Side-chain swaps in a nanobody designed against a phosphoribohydrolase

The target is cytokinin riboside 5'-monophosphate phosphoribohydrolase from a Rhodothermales bacterium: MKEVAVYCASASDLAESYRQEARDLGVGLAASGLALVYGGGNVGLMGEIARSVHERGGYVAGYIPERLMAIEGRAYDVADELIVTQTMQERKRSIFGRADAFVVLAGGLGTLEEFLEVATLRKLGYHDKPIILINTGGFYNRLLDFFAHTETEGFSPSLEGLYAVVPDAARAVELLQSALFQADSPVSP

The binder is a nanobody that starts as: QVQLVESGGGLVRTGGSLRLSCAASGSFSGILITKWYRQAPGLQREWIATIGITGFATYASSVEGRFTGSRENEETVYLYLNNLEPEDTAVYYCEVKLIGGFGRYWGQGTQVTVSS

Modelled complex:
Amino acid sequence: MKEVAVYCASASDLAESYRQEARDLGVGLAASGLALVYGGGNVGLMGEIARSVHERGGYVAGYIPERLMAIEGRAYDVADELIVTQTMQERKRSIFGRADAFVVLAGGLGTLEEFLEVATLRKLGYHDKPIILINTGGFYNRLLDFFAHTETEGFSPSLEGLYAVVPDAARAVELLQSALFQADSPVSP
Amino acid sequence: QVQLVESGGGLVRTGGSLRLSCAASGSFSGILITKWYRQAPGLQREWIATIGITGFATYASSVEGRFTGSRENEETVYLYLNNLEPEDTAVYYCEVKLIGGFGRYWGQGTQVTVSS
């Protein structure tokens, strides 16, 4: 079974469009036979996607810091696997080593830190796994403009193929299926 | 299959204006980033503008204040060339990144000639 890491917000009370996108991604992962690997949380988008995967009979593996495991209601304790980690580095390393691809939903600093880490590692040749950014309602537009600026200024001269941007979960799942289940045979126009 | 076409070039007098167009057609989800370059005979290709997904634009110092980039829609980006000088004579190219994939695409170029 191929496994997909999802990075996303843990904040509560997010707009419905972000919550619906997380649920749609969970449905698409389960329907495609893809396991969810994530931060193990029960709150915010993390909880939304985990429940959505399970409602469709999918597989959920969570990596949760010991500190959060101790707080009632914070862990998705009905995950198929719930691994407690001692450090954030251990959590990130475990998710990274296990995942076959990475998908990024809307989020804040923690989500961005996770995205930038796997993007940087790919740039440096530590892995060749797909990285997909879901740009729900244009949430990441200003970040994407900044990335273009870093290329213009010469700080990021080789970003081709590093990550893909898609508008929604359905497009993300299509791209995952192509990248994970089909032999890569690039067709140039 | 995606095709990218620059247009709007031509012959113009010093001080004149042109509007260049970078238009994508075919099977794609939209333009993410557009970069404009130009190449004068015997010189290396020069970056001149970047237009991001929001329409935010940055410019090379050689054209700042005279050139303005704008995003018309998901398929078309413009570059307005104002107060043109003979030194602006070049073939102008756009390069785009597209939504839904990993690749970048180039057009064939459009000639701009500025007469004195």

The site has two parts. A target helix running from Asn141 to Thr152 faces the binder's CDR1, CDR2 and framework. Beside it, the target strand from Ala164 to Val166, the preceding loop and the helical residues Arg171 and Leu175 mainly meet CDR3. Numbering is sequential along each chain and follows no antibody scheme.

All structures and effects described here are computed rather than measured. Each variant is made from, and compared with, the best design so far, called the template. Swaps are always in the binder.

The first variant is G52P, in CDR2, where Gly52 only grazes target Asp145. The change is predicted to hurt binding. No reliable complex emerges, perhaps because proline restricts a backbone that needs glycine's freedom. The template is unchanged.

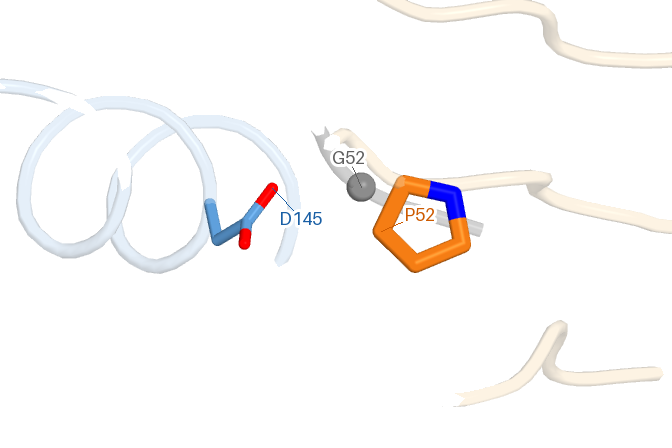
G52P near target Asp145, with the old side chain gray, the new one orange and target residues blue. These views use one predicted model apiece and draw its polar contacts as dashes; some don't hold up in repeat predictions, and the text doesn't count them.

F102E alters CDR3. Phe102 rests against target Gly161, Tyr163, Ala164 and Leu175, and its backbone hydrogen-bonds to that of Gly161. The predicted effect on binding is negative, and the binder's placement becomes uncertain. A carboxylate is costly to strip of water and probably suits this largely nonpolar patch poorly. Phe102 stays.

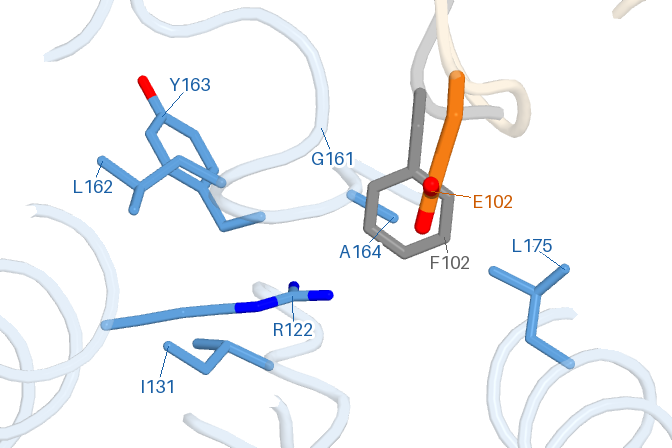
F102E among target residues including Gly161, Tyr163, Ala164 and Leu175.

I33V, K97Q and F102L come together. Ile33 in CDR1 touches target Ala148, Lys97 in CDR3 brushes target Leu159, and Phe102 lies in the patch just described. No appreciable effect on affinity is expected. Val33 still meets Ala148, Gln97 lightly touches target Glu151, and Leu102 keeps only its packing against Gly161. Leucine may be tolerated because it remains nonpolar, although the other swaps could mask a cost. None is adopted.

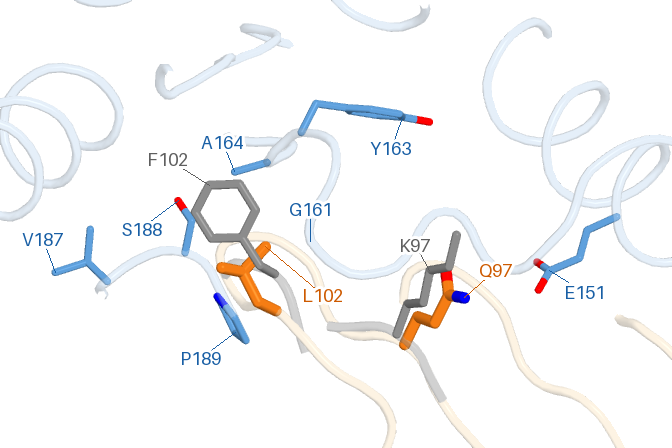
F102L and K97Q with target residues including Glu151, Gly161, Tyr163 and Ala164.

T54D changes a CDR2 threonine that lies against target Asn141 and Asp145 and hydrogen-bonds to the latter. With T54D installed, the nanobody is predicted to be an inferior binder. It has no dependable docked position, plausibly because a hydrogen-bond donor has become a negative charge facing another. The swap is dropped.

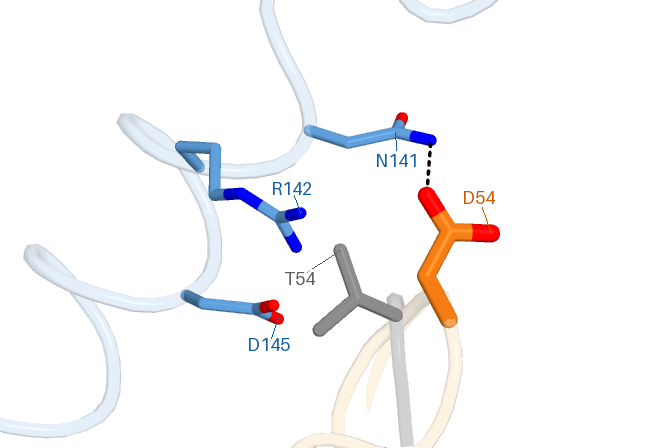
T54D beside target Asn141, Arg142 and Asp145.

The next variant combines I53H, F56Y and G103H. In CDR2, Ile53 contacts target Asn141 and Leu144 and makes a backbone hydrogen bond to Asp145, which Phe56 skims. Gly103 in CDR3 just reaches target Glu160. Together the changes are predicted to hurt binding, and the complex is poorly defined. A polar ring at position 53 may fit badly against Leu144, but no swap is isolated. The template stands.

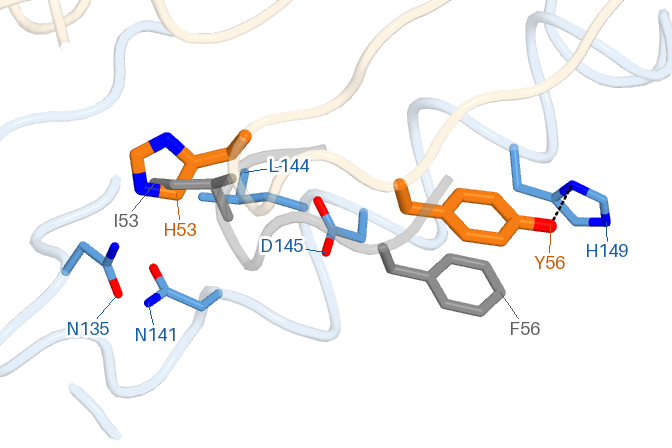
I53H and F56Y near target Asn141, Leu144, Asp145 and His149.

G52N, T54Q and G103K replace the glycines lying lightly against target Asp145 and Glu160, along with the threonine bonded to Asp145. Their predicted effect on binding is negative. No trustworthy arrangement is found. Every swap adds bulk, so crowding is a possible cause, and all are discarded.

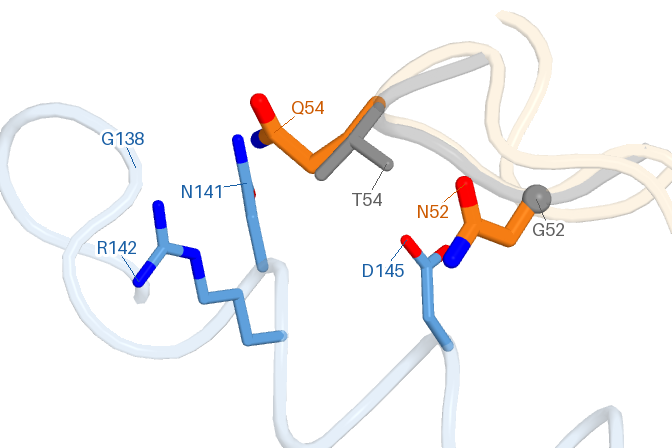
T54Q and G52N laid onto the earlier design's pose, near target Asn141, Arg142 and Asp145.

I53F, F56N and F102L alter the binder's contacts with target Asn141 and Leu144, with Asp145, and with the Leu175 patch, respectively. The expected effect on affinity is detrimental, and the binding geometry is unresolved. Since F102L appeared earlier in a neutral variant, suspicion leans toward the CDR2 swaps. The template is retained.

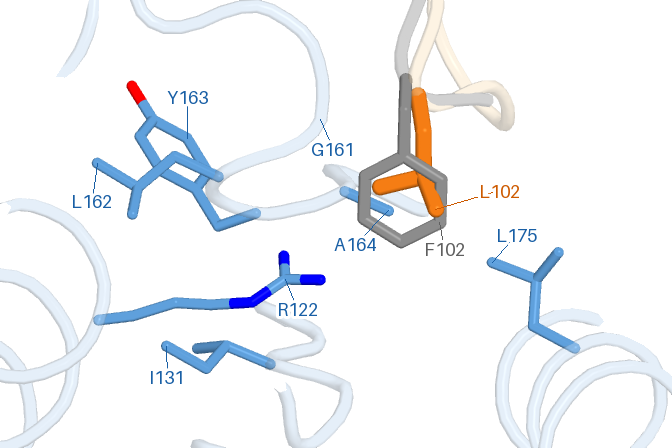
F102L with target residues including Gly161, Tyr163, Ala164 and Leu175.

I33V, I53F and K97R replace the residues touching target Ala148, the Asn141 and Leu144 pair, and, faintly, Leu159. With these installed, the nanobody is predicted to be an inferior binder, with no settled place on the target. Each variant with a ring at position 53 has now fared worse, which suggests limited room there without proving it. Nothing carries forward.

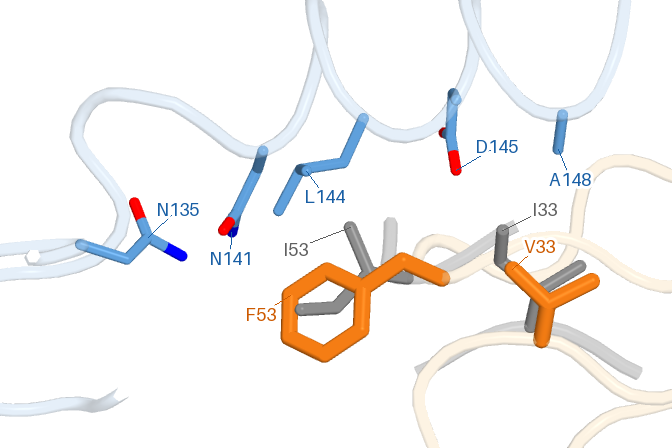
I53F and I33V near target Asn141, Leu144, Asp145 and Ala148.

F102D removes the ring that lies against target Tyr163, Ala164 and Leu175. The change is predicted to hurt binding. As with glutamate, no convincing complex forms, supporting the inference that this patch disfavors negative charge. Phe102 again remains.

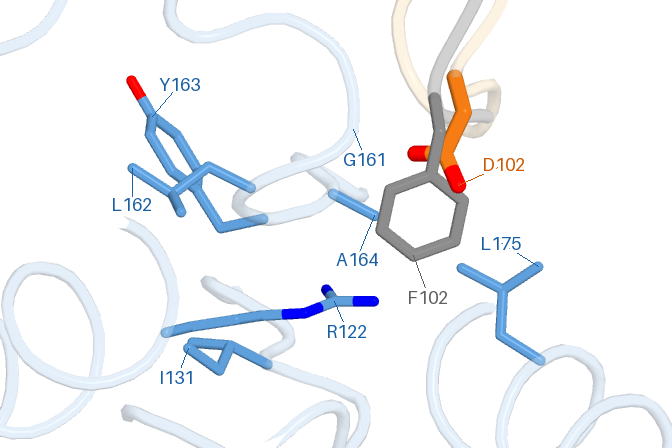
F102D among target residues including Gly161, Tyr163, Ala164 and Leu175.

T50P, G100N and R104V follow. Thr50 in CDR2 hydrogen-bonds to target Thr152. In CDR3, Gly100 pairs its backbone with that of target Val165, while Arg104 forms a salt bridge with target Glu151 and leans on Glu160. The predicted effect on binding is negative, and the docking is uncertain. Proline may distort the binder's strand at position 50, but the contributions cannot be separated. The set is dropped.

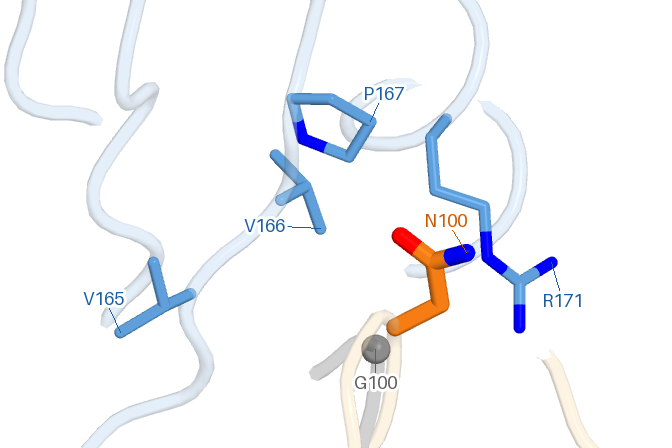
G100N beside target Val165, Val166, Pro167 and Arg171.

I99Y changes a CDR3 isoleucine that rests on target Val166. The expected effect on affinity is strongly beneficial. Tyr99 spreads across target Val165, Val166 and Pro167 and hydrogen-bonds to Asn135, although binder Thr54 loses its packing against Asp145. Tyrosine probably suits this spot because its ring covers nonpolar surface while its hydroxyl can reach a polar partner. This variant becomes the template.

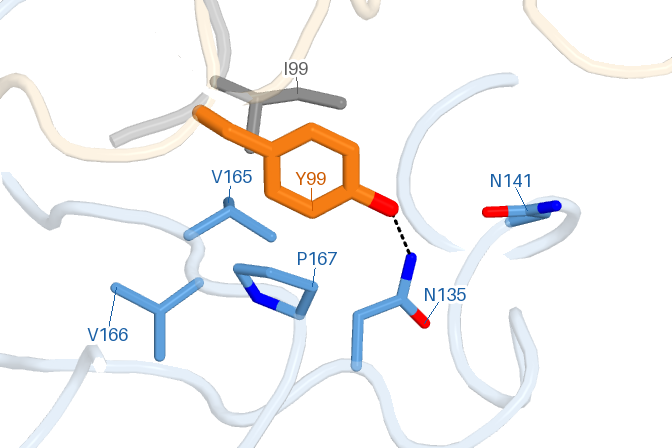
I99Y with target residues including Asn135, Val165, Val166 and Pro167.

Y99M, G100W and F102M all fall in CDR3. They replace the new tyrosine, the glycine paired with target Val165, and the phenylalanine, which in this template also reaches target Pro130. With these installed, the nanobody is predicted to be a far inferior binder. No credible complex remains. Losing the aromatic contacts and crowding the backbone pairing could each contribute. The I99Y template is kept.

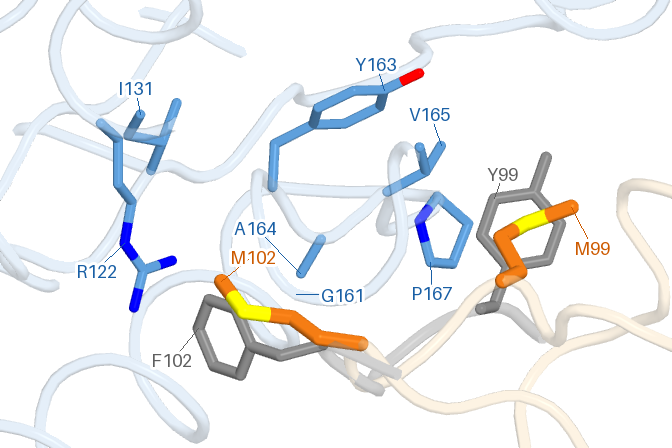
F102M and Y99M near target Gly161, Tyr163, Ala164, Val165 and Pro167.

T50N, K97N and Y99L replace the binder's hydrogen-bond partners for target Thr152, the Tyr163 backbone (which Lys97 now reaches) and Asn135. The changes are predicted to hurt binding greatly, and the binder cannot be placed with confidence. Like the previous variant, this one gives up Tyr99, a likely though not isolated cause. The template holds.

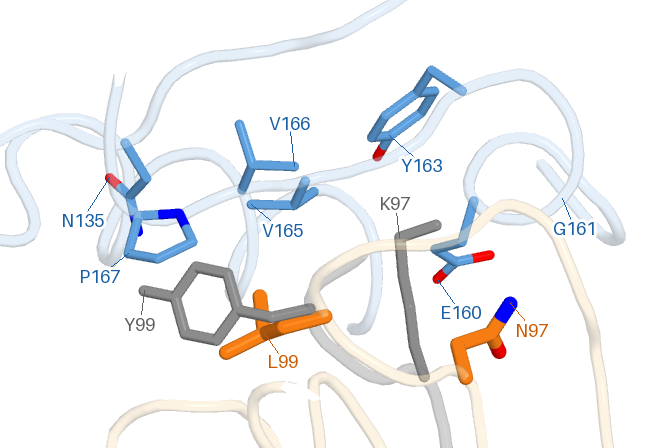
Y99L and K97N with target residues including Asn135, Tyr163, Val165, Val166 and Pro167.

F102W replaces the ring lying against target Pro130, Tyr163, Ala164 and Leu175, at the position whose backbone bonds to Gly161. The predicted effect on binding is positive. Trp102 keeps that packing and extends to target Ile132 and Val187, while binder Leu32 picks up target Leu144. The Gly161 bond disappears, as does a salt bridge that binder Arg104 had made with target Glu160. The larger indole presumably fills the nonpolar patch well enough to outweigh these losses. F102W joins the template.

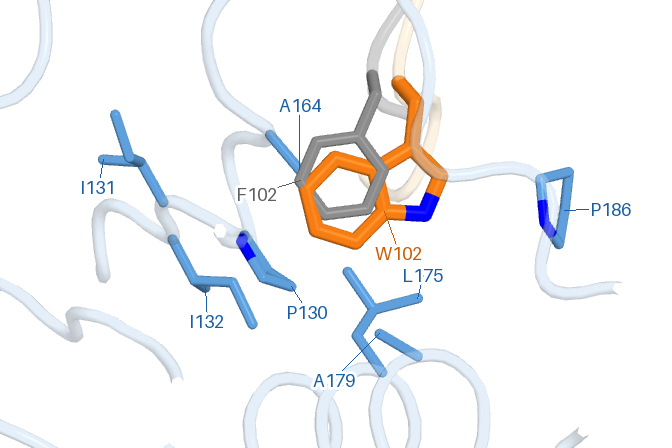
F102W among target residues including Pro130, Ile132, Ala164, Leu175 and Pro186.

G52R puts arginine in place of the glycine that grazes target Asp145. The expected effect on affinity is strongly detrimental. Arg52 hydrogen-bonds to the Asp145 backbone and lies against Asp145 and His149, and binder Thr54 regains its packing on Asp145. However, binder Leu32, Thr54 and Phe56 lose their packing on target Leu144, Asn141 and Asp145, respectively. A side chain here may disturb how the neighboring residues sit on the helix, which also fits the proline and asparagine variants. Gly52 stays.

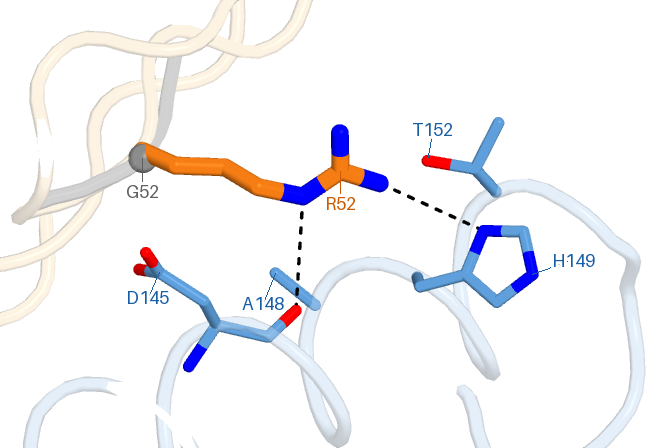
G52R beside target Asp145, Ala148, His149 and Thr152.

I53V, F56S and T58D all lie in CDR2. Ile53 sits on target Asn141 and Leu144, Phe56 now on Asp145 and His149, and Thr58 on Thr152. With these installed, the nanobody is predicted to be a superior binder. Val53 preserves the isoleucine's contacts, Ser56 hydrogen-bonds to Asp145, and Asp58 bonds to His149 while still touching Thr152. Binder Thr54 also packs against Asp145 again. Small polar groups seem to match this polar stretch of helix, though no single swap can take the credit. All enter the template.

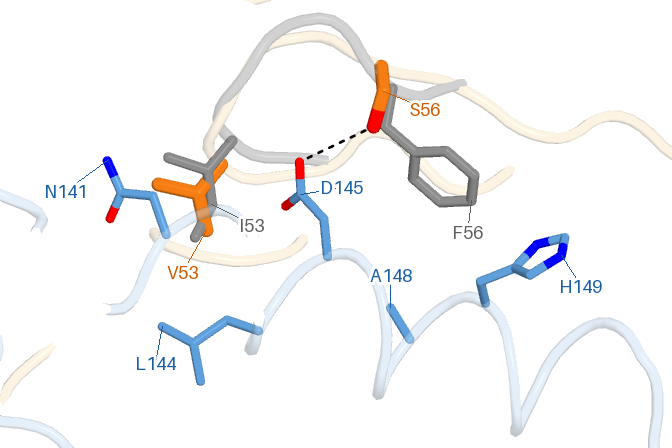
I53V and F56S near target Asn141, Leu144, Asp145, Ala148 and His149.

K97R, G100D and R104S all lie in CDR3. Lys97 rests on target Tyr163 and bonds to its backbone, Gly100 pairs with target Val165, and Arg104 now bonds to target Ser158 and touches Glu160. The changes are predicted to help binding. Arg97 keeps the lysine's contacts and adds a further hydrogen bond to Tyr163. Asp100 preserves the backbone pairing and forms a salt bridge with target Arg171, while Ser104 keeps only the Glu160 contact. Elsewhere, binder Ser29 meets target Pro167, and binder Thr50 loses its bond to Thr152. The new polar pairings plausibly explain the gain, but their shares are unknown. These swaps are kept.

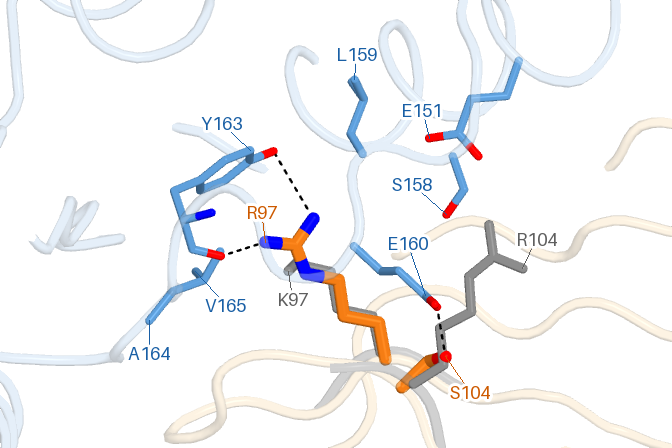
K97R and R104S with target residues including Ser158, Glu160 and Tyr163.

This last template is the best design overall and is predicted to bind far better than the start, with a confidently modelled interface. It carries I53V, F56S, T58D, K97R, I99Y, G100D, F102W and R104S: QVQLVESGGGLVRTGGSLRLSCAASGSFSGILITKWYRQAPGLQREWIATIGVTGSADYASSVEGRFTGSRENEETVYLYLNNLEPEDTAVYYCEVRLYDGWGSYWGQGTQVTVSS

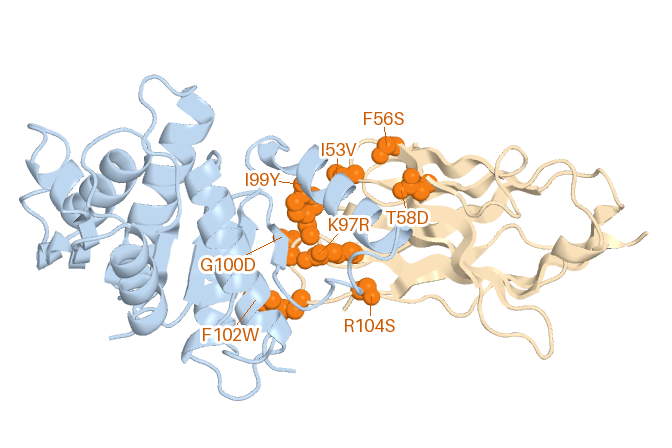
The whole final complex, with the target pale blue, the binder pale orange and side chains that differ from the start as orange spheres.

For this target, the predictions most clearly favor large aromatics at two CDR3 positions, each supported by a single swap. Binder position 99 suits tyrosine, which covers target Val165 to Pro167 and bonds to Asn135. Position 102 suits tryptophan, set among target Pro130, Ile132, Ala164, Leu175 and Val187.

Around them, the predictions favor matched polar groups, on evidence from combined swaps. These are arginine at 97 for target Tyr163, aspartate at 100 for Arg171 with the backbone still paired to Val165, serine at 56 for Asp145, and aspartate at 58 for His149. Along the target helix, the best model also has a compact aliphatic residue at 53 against Leu144, Thr54 bonded to Asp145, and Lys35 paired with Glu151.

The predictions disfavor acids at binder positions 54 and 102 and every tested replacement of Gly52. Less certainly, they disfavor rings at 53 and exchanging Tyr99 for leucine or methionine. Binder Glu95 remains close to target Glu160, a like-charge pairing whose cost is untested.